Interviewer: The target is a putative zinc ribbon domain-containing protein from bacteria, possibly just one domain of it, and the binder is a 74-residue minibinder.

Target: MEKAYKNCQSCGMPLKKDEKGGGSNADGTLSKMYCSHCYAGGKFLQPDITAVQMQGFVKGKLKEMGFPGFVAGWFSKGIPKLERWKNG

Starting design: SFRKLFEKIVEFYADDMAEELKKIFDKVMSKGLSKKEVQKELNKIRNLFKDKYLDVDYQLDIMKDFFDHVVDNQ

Folding the sequences together gives this model.
Amino acid sequence: MEKAYKNCQSCGMPLKKDEKGGGSNADGTLSKMYCSHCYAGGKFLQPDITAVQMQGFVKGKLKEMGFPGFVAGWFSKGIPKLERWKNG
Amino acid sequence: SFRKLFEKIVEFYADDMAEELKKIFDKVMSKGLSKKEVQKELNKIRNLFKDKYLDVDYQLDIMKDFFDHVVDNQ
Repeated sequence: MEKAYKNCQSCGMPLKKDEKGGGSNADGTLSKMYCSHCYAGGKFLQPDITAVQMQGFVKGKLKEMGFPGFVAGWFSKGIPKLERWKNG
Repeated sequence: SFRKLFEKIVEFYADDMAEELKKIFDKVMSKGLSKKEVQKELNKIRNLFKDKYLDVDYQLDIMKDFFDHVVDNQ
């Protein structure tokens, strides 16, 4: 069985919770790495944001979902290690 | 409660991984594990899933923070 990512490698959100089942590649197939809110047409929808900006966005979204701020911090802390950010 | 928070966090995890993490949570709540014992249990889960999921470390780092929080506040 081929190994799979379970969380978006841009924002950390679980791919199984993405309403579109993943972002879209340039050929129209579903991305196995990135969610539909980060990635479409083979490109990042917000190509110029930094990992720090993504951390802030994700932390805010998790708090809106009802997570305590310190828990949202646990989720956002790992974002710079995700594939999109780890070489940049 | 710790159980309610655990249930909310683990919804972000694959079902097979969530089942293994629930076993660790039950041990922590029933026996009280040290942080070192929690890390040992998490390493067993890492070994179980490292060949199936590419991002297992990202997920387990979050759960380590959760379990460390529970240990510190029991």

How does the design sit?

Designer: Its first and fourth helices cover a hydrophobic patch that includes target F67, V71, W74 and F75. The binder loop around L54 and D55 follows target K3 to N7. Every structure and outcome here is computed, and none comes from a binding measurement.

Interviewer: The first step is L54I. L54 lies against target K3, A4 and Y5, with a backbone hydrogen bond to A4. Is this likely to hurt?

Designer: Yes, it likely does. Isoleucine keeps those contacts, but binder D55 stops packing against target K6. Branching near the backbone may suit this loop poorly.

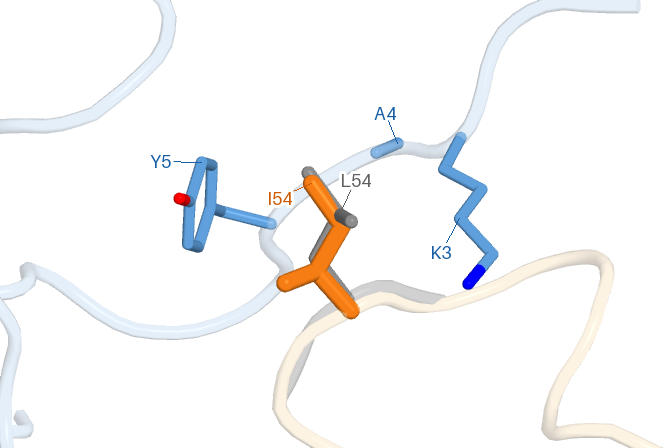
L54I beside target K3, A4 and Y5, with the old side chain gray, the new one orange and target residues blue. Only one of the repeated predictions is pictured each time, with dashes for its possible hydrogen bonds; a bond that most other predictions lack is treated as absent in the text.

Interviewer: I62, in helix 4, touches target W74 and F75. Does I62M leave affinity intact?

Designer: No, predicted affinity drops. Methionine reaches only F75, so its flexible chain probably fills this spot less well.

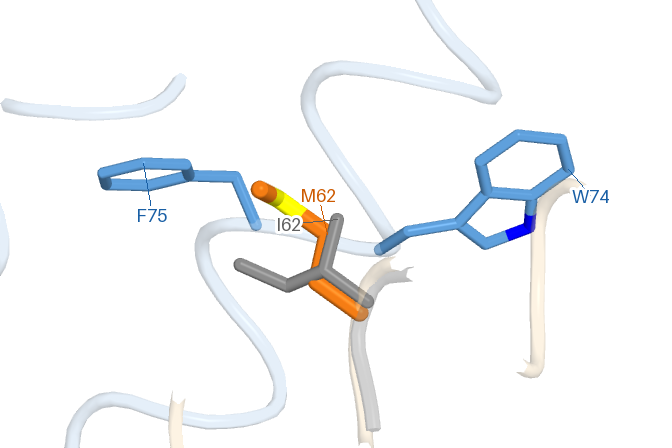
I62M with target W74 and F75.

Interviewer: Next is L54Y/Y58F. Y58, in helix 4, contacts target N7, G12, G78 and L82 and hydrogen-bonds to the F75 backbone. Good idea or bad?

Designer: Good idea: predicted affinity rises, and this becomes the parent sequence. Y54 keeps leucine's contacts, while F58 keeps its packing without the hydrogen bond. Binder L5 also gains target P68. Either mutation could be responsible.

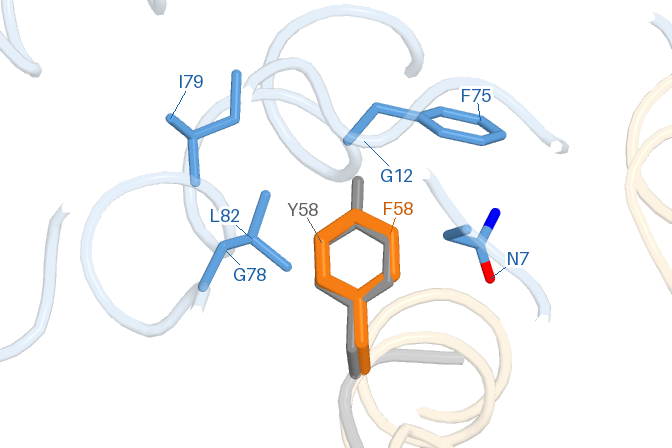
Y58F among target N7, G12, F75, G78, I79 and L82.

Interviewer: K8, in helix 1, hydrogen-bonds to the target's M65 backbone and touches G66 and F67. Evaluate K8R: better, worse or equivalent?

Designer: About equivalent in the model, so the parent stays. Arginine adds a bond to the G66 backbone, but binder L5 loses target P68. Either long, basic side chain seems to serve.

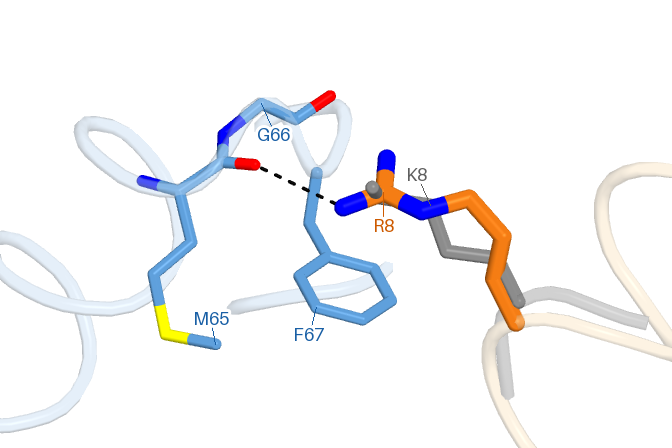
K8R near target M65, G66 and F67.

Interviewer: K52, in helix 3, pairs its backbone with that of target A4. Is K52D expected to enhance or reduce affinity?

Designer: Neither, so it isn't kept. The backbone bond survives the charge reversal, suggesting that positive charge is dispensable here.

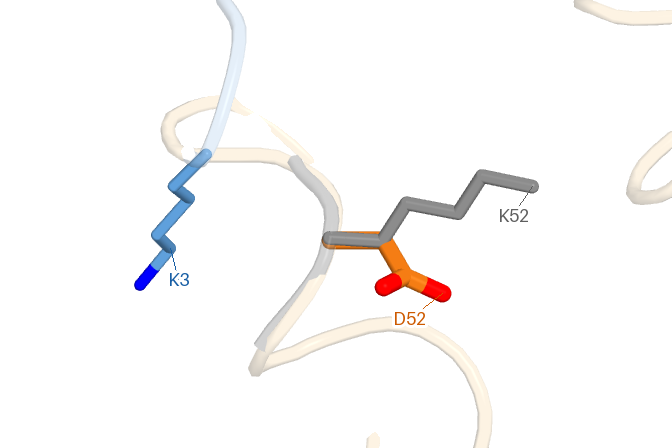
K52D beside target K3.

Interviewer: Y54 rests on target K3 to Y5, and D65, in helix 4, touches target W74 and forms a salt bridge with K77. Would Y54H/D65S hurt?

Designer: Yes, it likely would. Histidine retains the loop contacts, but serine gives up the salt bridge, and binder I62 loses target W74. Those losses may matter, though I can't separate the mutations.

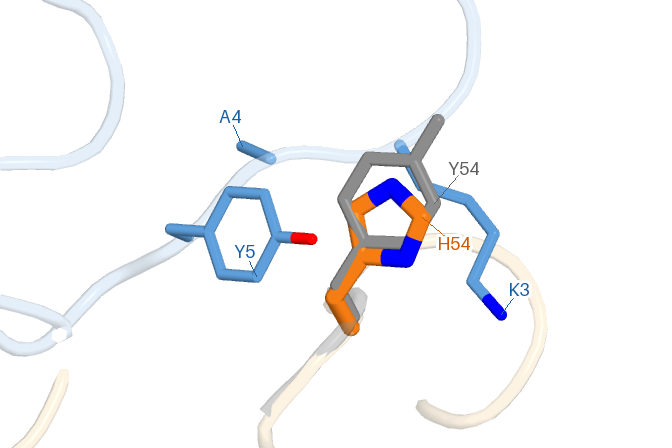
Y54H against target K3, A4 and Y5.

Interviewer: Back to I62, on target W74 and F75. Does affinity survive I62R?

Designer: No, predicted affinity falls sharply. Arginine hydrogen-bonds to the W74 backbone and still touches F75, but brings positive charge close to target K77. Binder D61 also loses its salt bridge with target K81. Repulsion and poorer hydrophobic packing are plausible causes.

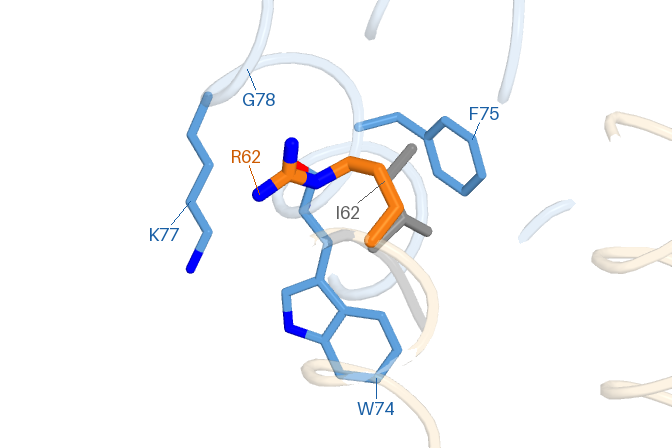
I62R among target W74, F75, K77 and G78.

Interviewer: K8 bonds to the target's M65 backbone, and H69, in helix 4, lies on target F70 and W74. Is K8N/H69M a good idea?

Designer: A bad one, by prediction. Methionine keeps both aromatic partners, while asparagine touches only target F67. It may be too short to reach M65, but neither mutation is tested alone.

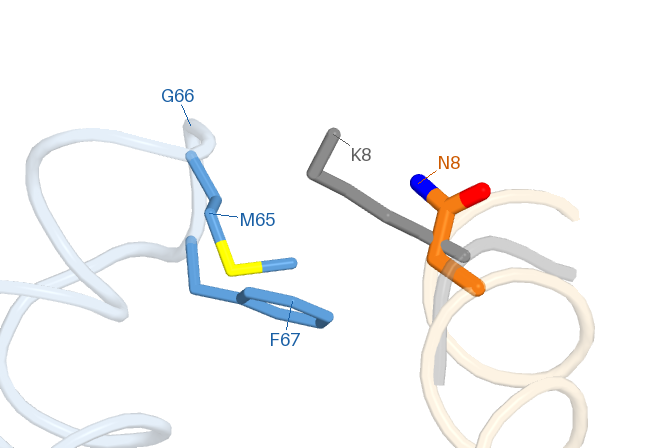
K8N near target M65, G66 and F67.

Interviewer: E11, in helix 1, hydrogen-bonds through its backbone to target K16. How do you rate E11D?

Designer: A better binder in the model, and the new parent. Aspartate keeps that bond and adds a salt bridge with target K17. The shorter chain probably places its charge better.

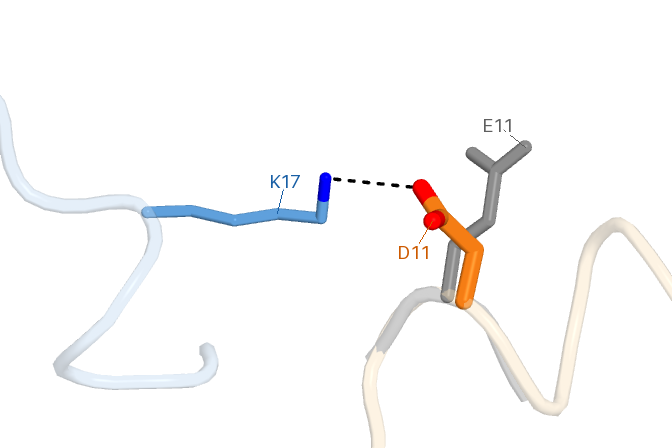
E11D with target K17.

Interviewer: L5, in helix 1, touches target P68 and V71, and D11 holds target K16 and K17. Should L5V/D11E enhance or reduce affinity?

Designer: It's expected to reduce it. Both new residues only graze those partners. The reversion undoes the previous gain, and valine may be too short, though its share is unclear.

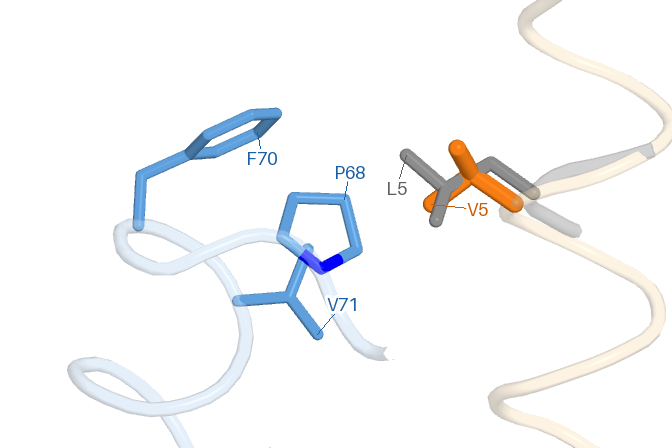
L5V near target P68, F70 and V71.

Interviewer: K52 has that backbone bond to target A4. Is K52A likely to do harm?

Designer: Yes, a great deal, the model suggests. Alanine makes no lasting contact. Binder D11 loses target K16 and K17, and binder F12 loses target F75, while binder D16 gains target K6. The binder appears to shift, but the contacts don't explain why alanine causes this when aspartate doesn't.

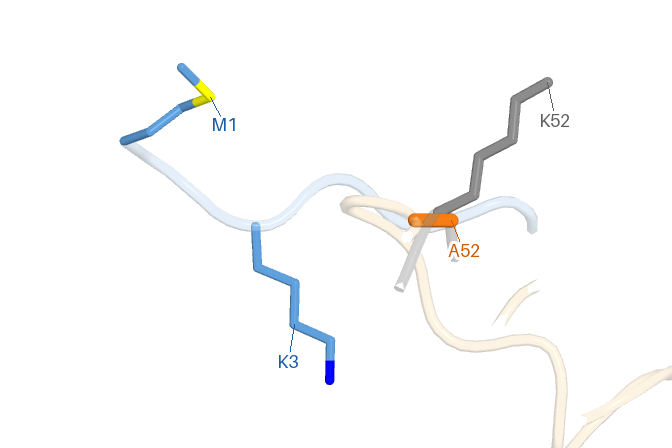
K52A beside target M1 and K3.

Interviewer: Does I62V, at the spot touching target W74 and F75, preserve affinity?

Designer: Yes, predicted affinity is about the same, and the parent stays. Valine touches both rings. Like isoleucine, it is compact and beta-branched, which may be what methionine and arginine lack.

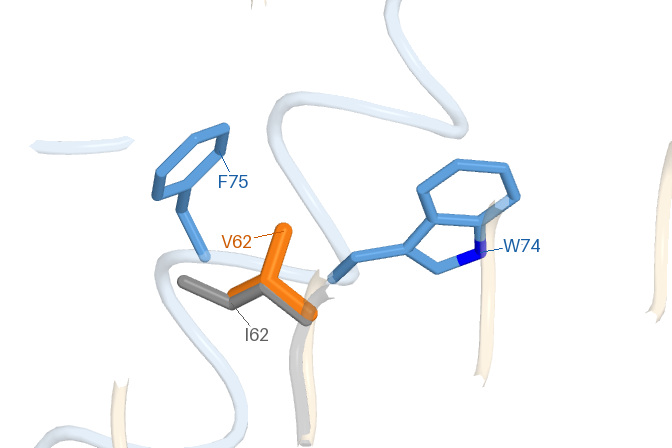
I62V with target W74 and F75.

Interviewer: Y54 lines target K3, A4 and Y5. Y54R: good idea or bad?

Designer: Bad; modelled binding drops. Arginine keeps those contacts and even adds a hydrogen bond to the K3 backbone. Positive charge may be unwelcome on this lysine-rich stretch.

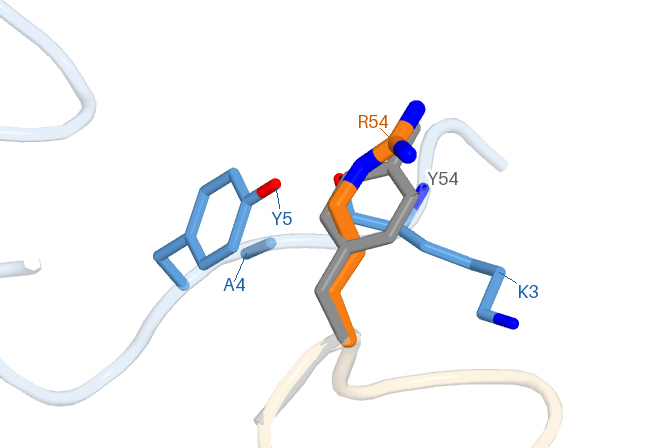
Y54R along target K3, A4 and Y5.

Interviewer: Evaluate Y54E/K64D, which changes that same tyrosine and a helix 4 lysine with no stable target contact.

Designer: A far worse binder, as predicted. Glutamate keeps the loop contacts and gains a salt bridge with target K3, while D64 makes no stable contact either. That doesn't explain the drop, and either mutation could cause it.

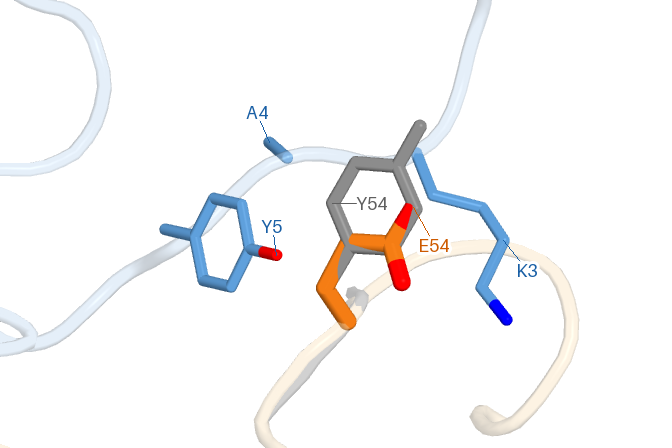
Y54E along target K3, A4 and Y5.

Interviewer: F66, in helix 4, leans on target W74. Is F66I enhancing or reducing?

Designer: Expected to be strongly reducing. Isoleucine still touches W74, but binder I62 no longer does. The larger ring probably helps organize the packing around that tryptophan.

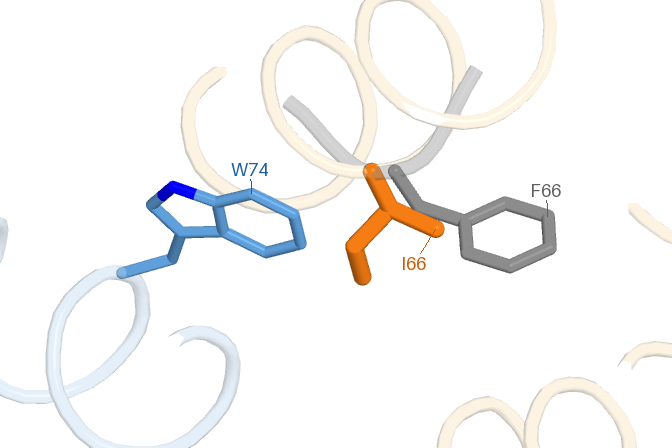
F66I against target W74.

Interviewer: Q59, in helix 4, hydrogen-bonds to target N7. Is Q59D likely to hurt?

Designer: No, it should help, and it becomes the parent. Aspartate keeps N7 and forms a salt bridge with target K6. That lysine also gains a salt bridge from binder D55 and packing from binder M17, so the acid probably helps settle it into place.

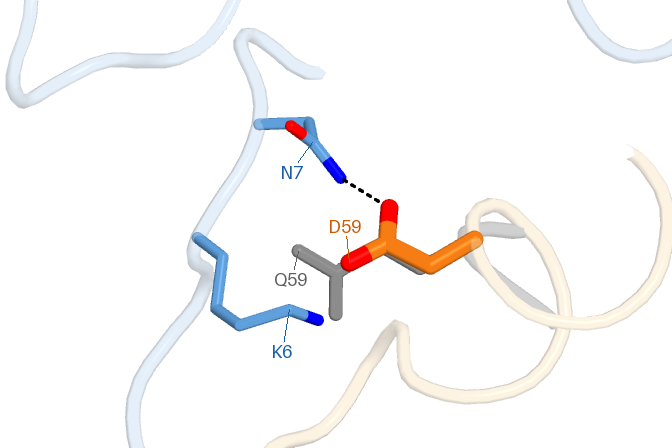
Q59D with target K6 and N7.

Interviewer: With D59 holding target K6 and N7, does D59Y leave affinity intact?

Designer: No, predicted affinity drops. Tyrosine touches both and bonds to their backbones, but both salt bridges to K6 disappear. Charge pairing seems worth more here than bulk.

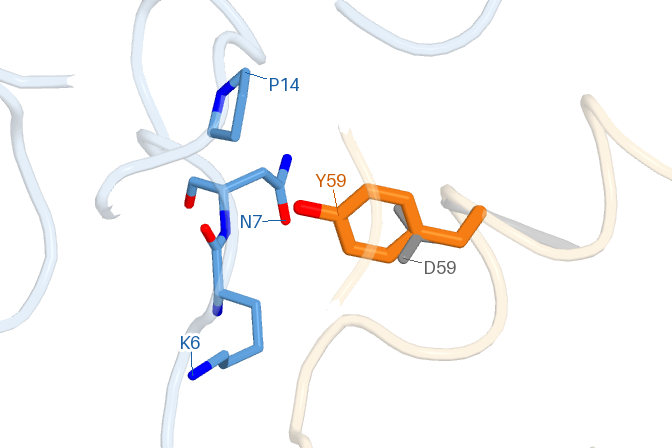
D59Y near target K6, N7 and P14.

Interviewer: L5 touches target P68 and V71, while D55 packs against target Y5 and makes polar contacts with K6, N7 and Q9. Is L5R/D55A a good idea?

Designer: No, computed binding weakens. Arginine trades target P68 for F70, alanine merely brushes K6 and Q9, and binder D59 loses target N7. The dismantled polar network is a likely cause, though L5R may contribute.

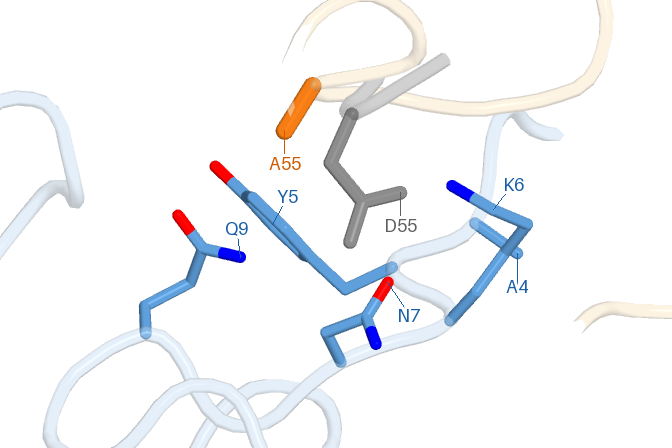
D55A beside target A4, Y5, K6, N7 and Q9.

Interviewer: Y54 has its packing and its backbone bond with target A4. Is Y54P better, worse or equivalent?

Designer: Worse, by prediction. Proline has no backbone NH to donate, and the A4 bond goes. Binder K50 and D55 also lose backbone bonds to target K3 and K6, suggesting that the loop's pairing loosens.

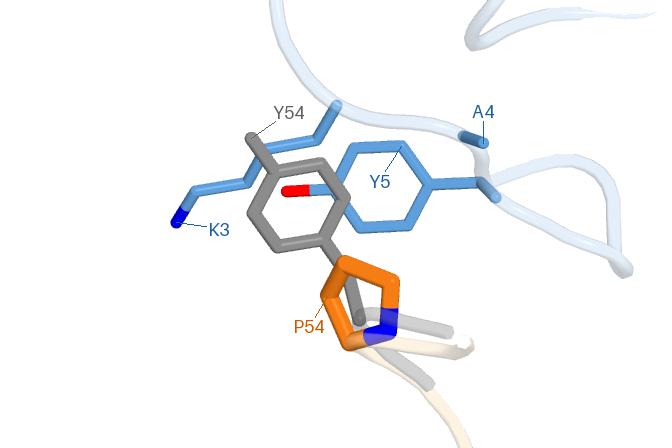
Y54P beside target K3, A4 and Y5.

Interviewer: Which design comes out best overall?

Designer: The one carrying E11D/L54Y/Y58F/Q59D. It is predicted to bind far better than the start, with a confidently modelled interface.

Final design: SFRKLFEKIVDFYADDMAEELKKIFDKVMSKGLSKKEVQKELNKIRNLFKDKYYDVDFDLDIMKDFFDHVVDNQ

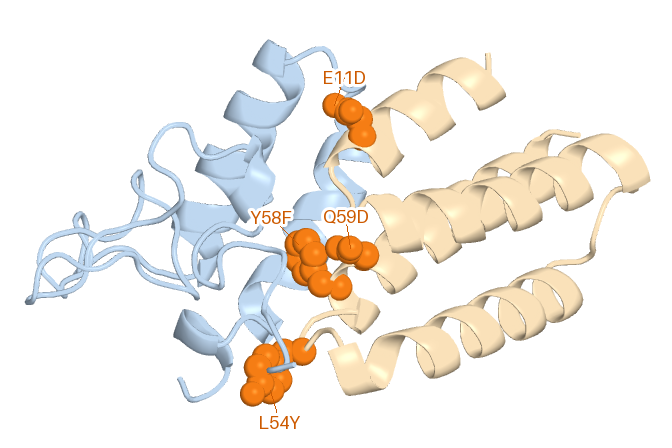
The whole final complex, with the target pale blue, the binder pale orange and side chains that differ from the start as orange spheres.

Interviewer: What does this target want from a binder?

Designer: The predictions favor hydrophobic packing flanked by acids. Binder L5, I9 and F12 cover the hydrophobic patch, while target W74 is best met by isoleucine or valine at binder position 62 and phenylalanine at 66. Aspartates at 11 and 59 pair with target K17 and K6, and D55 and D65 look worth keeping, though each changes only alongside another mutation. Y54 and F58 are favored as a pair, with backbone bonds from 52 and 54 to target A4 intact. Position 8 takes lysine or arginine.

The predictions disfavor arginine at 54 or 62, methionine at 62, isoleucine at 54 or 66, proline at 54, alanine at 52 and tyrosine at 59. An added hydrogen bond or salt bridge doesn't guarantee better predicted binding, so check what the neighboring residues lose.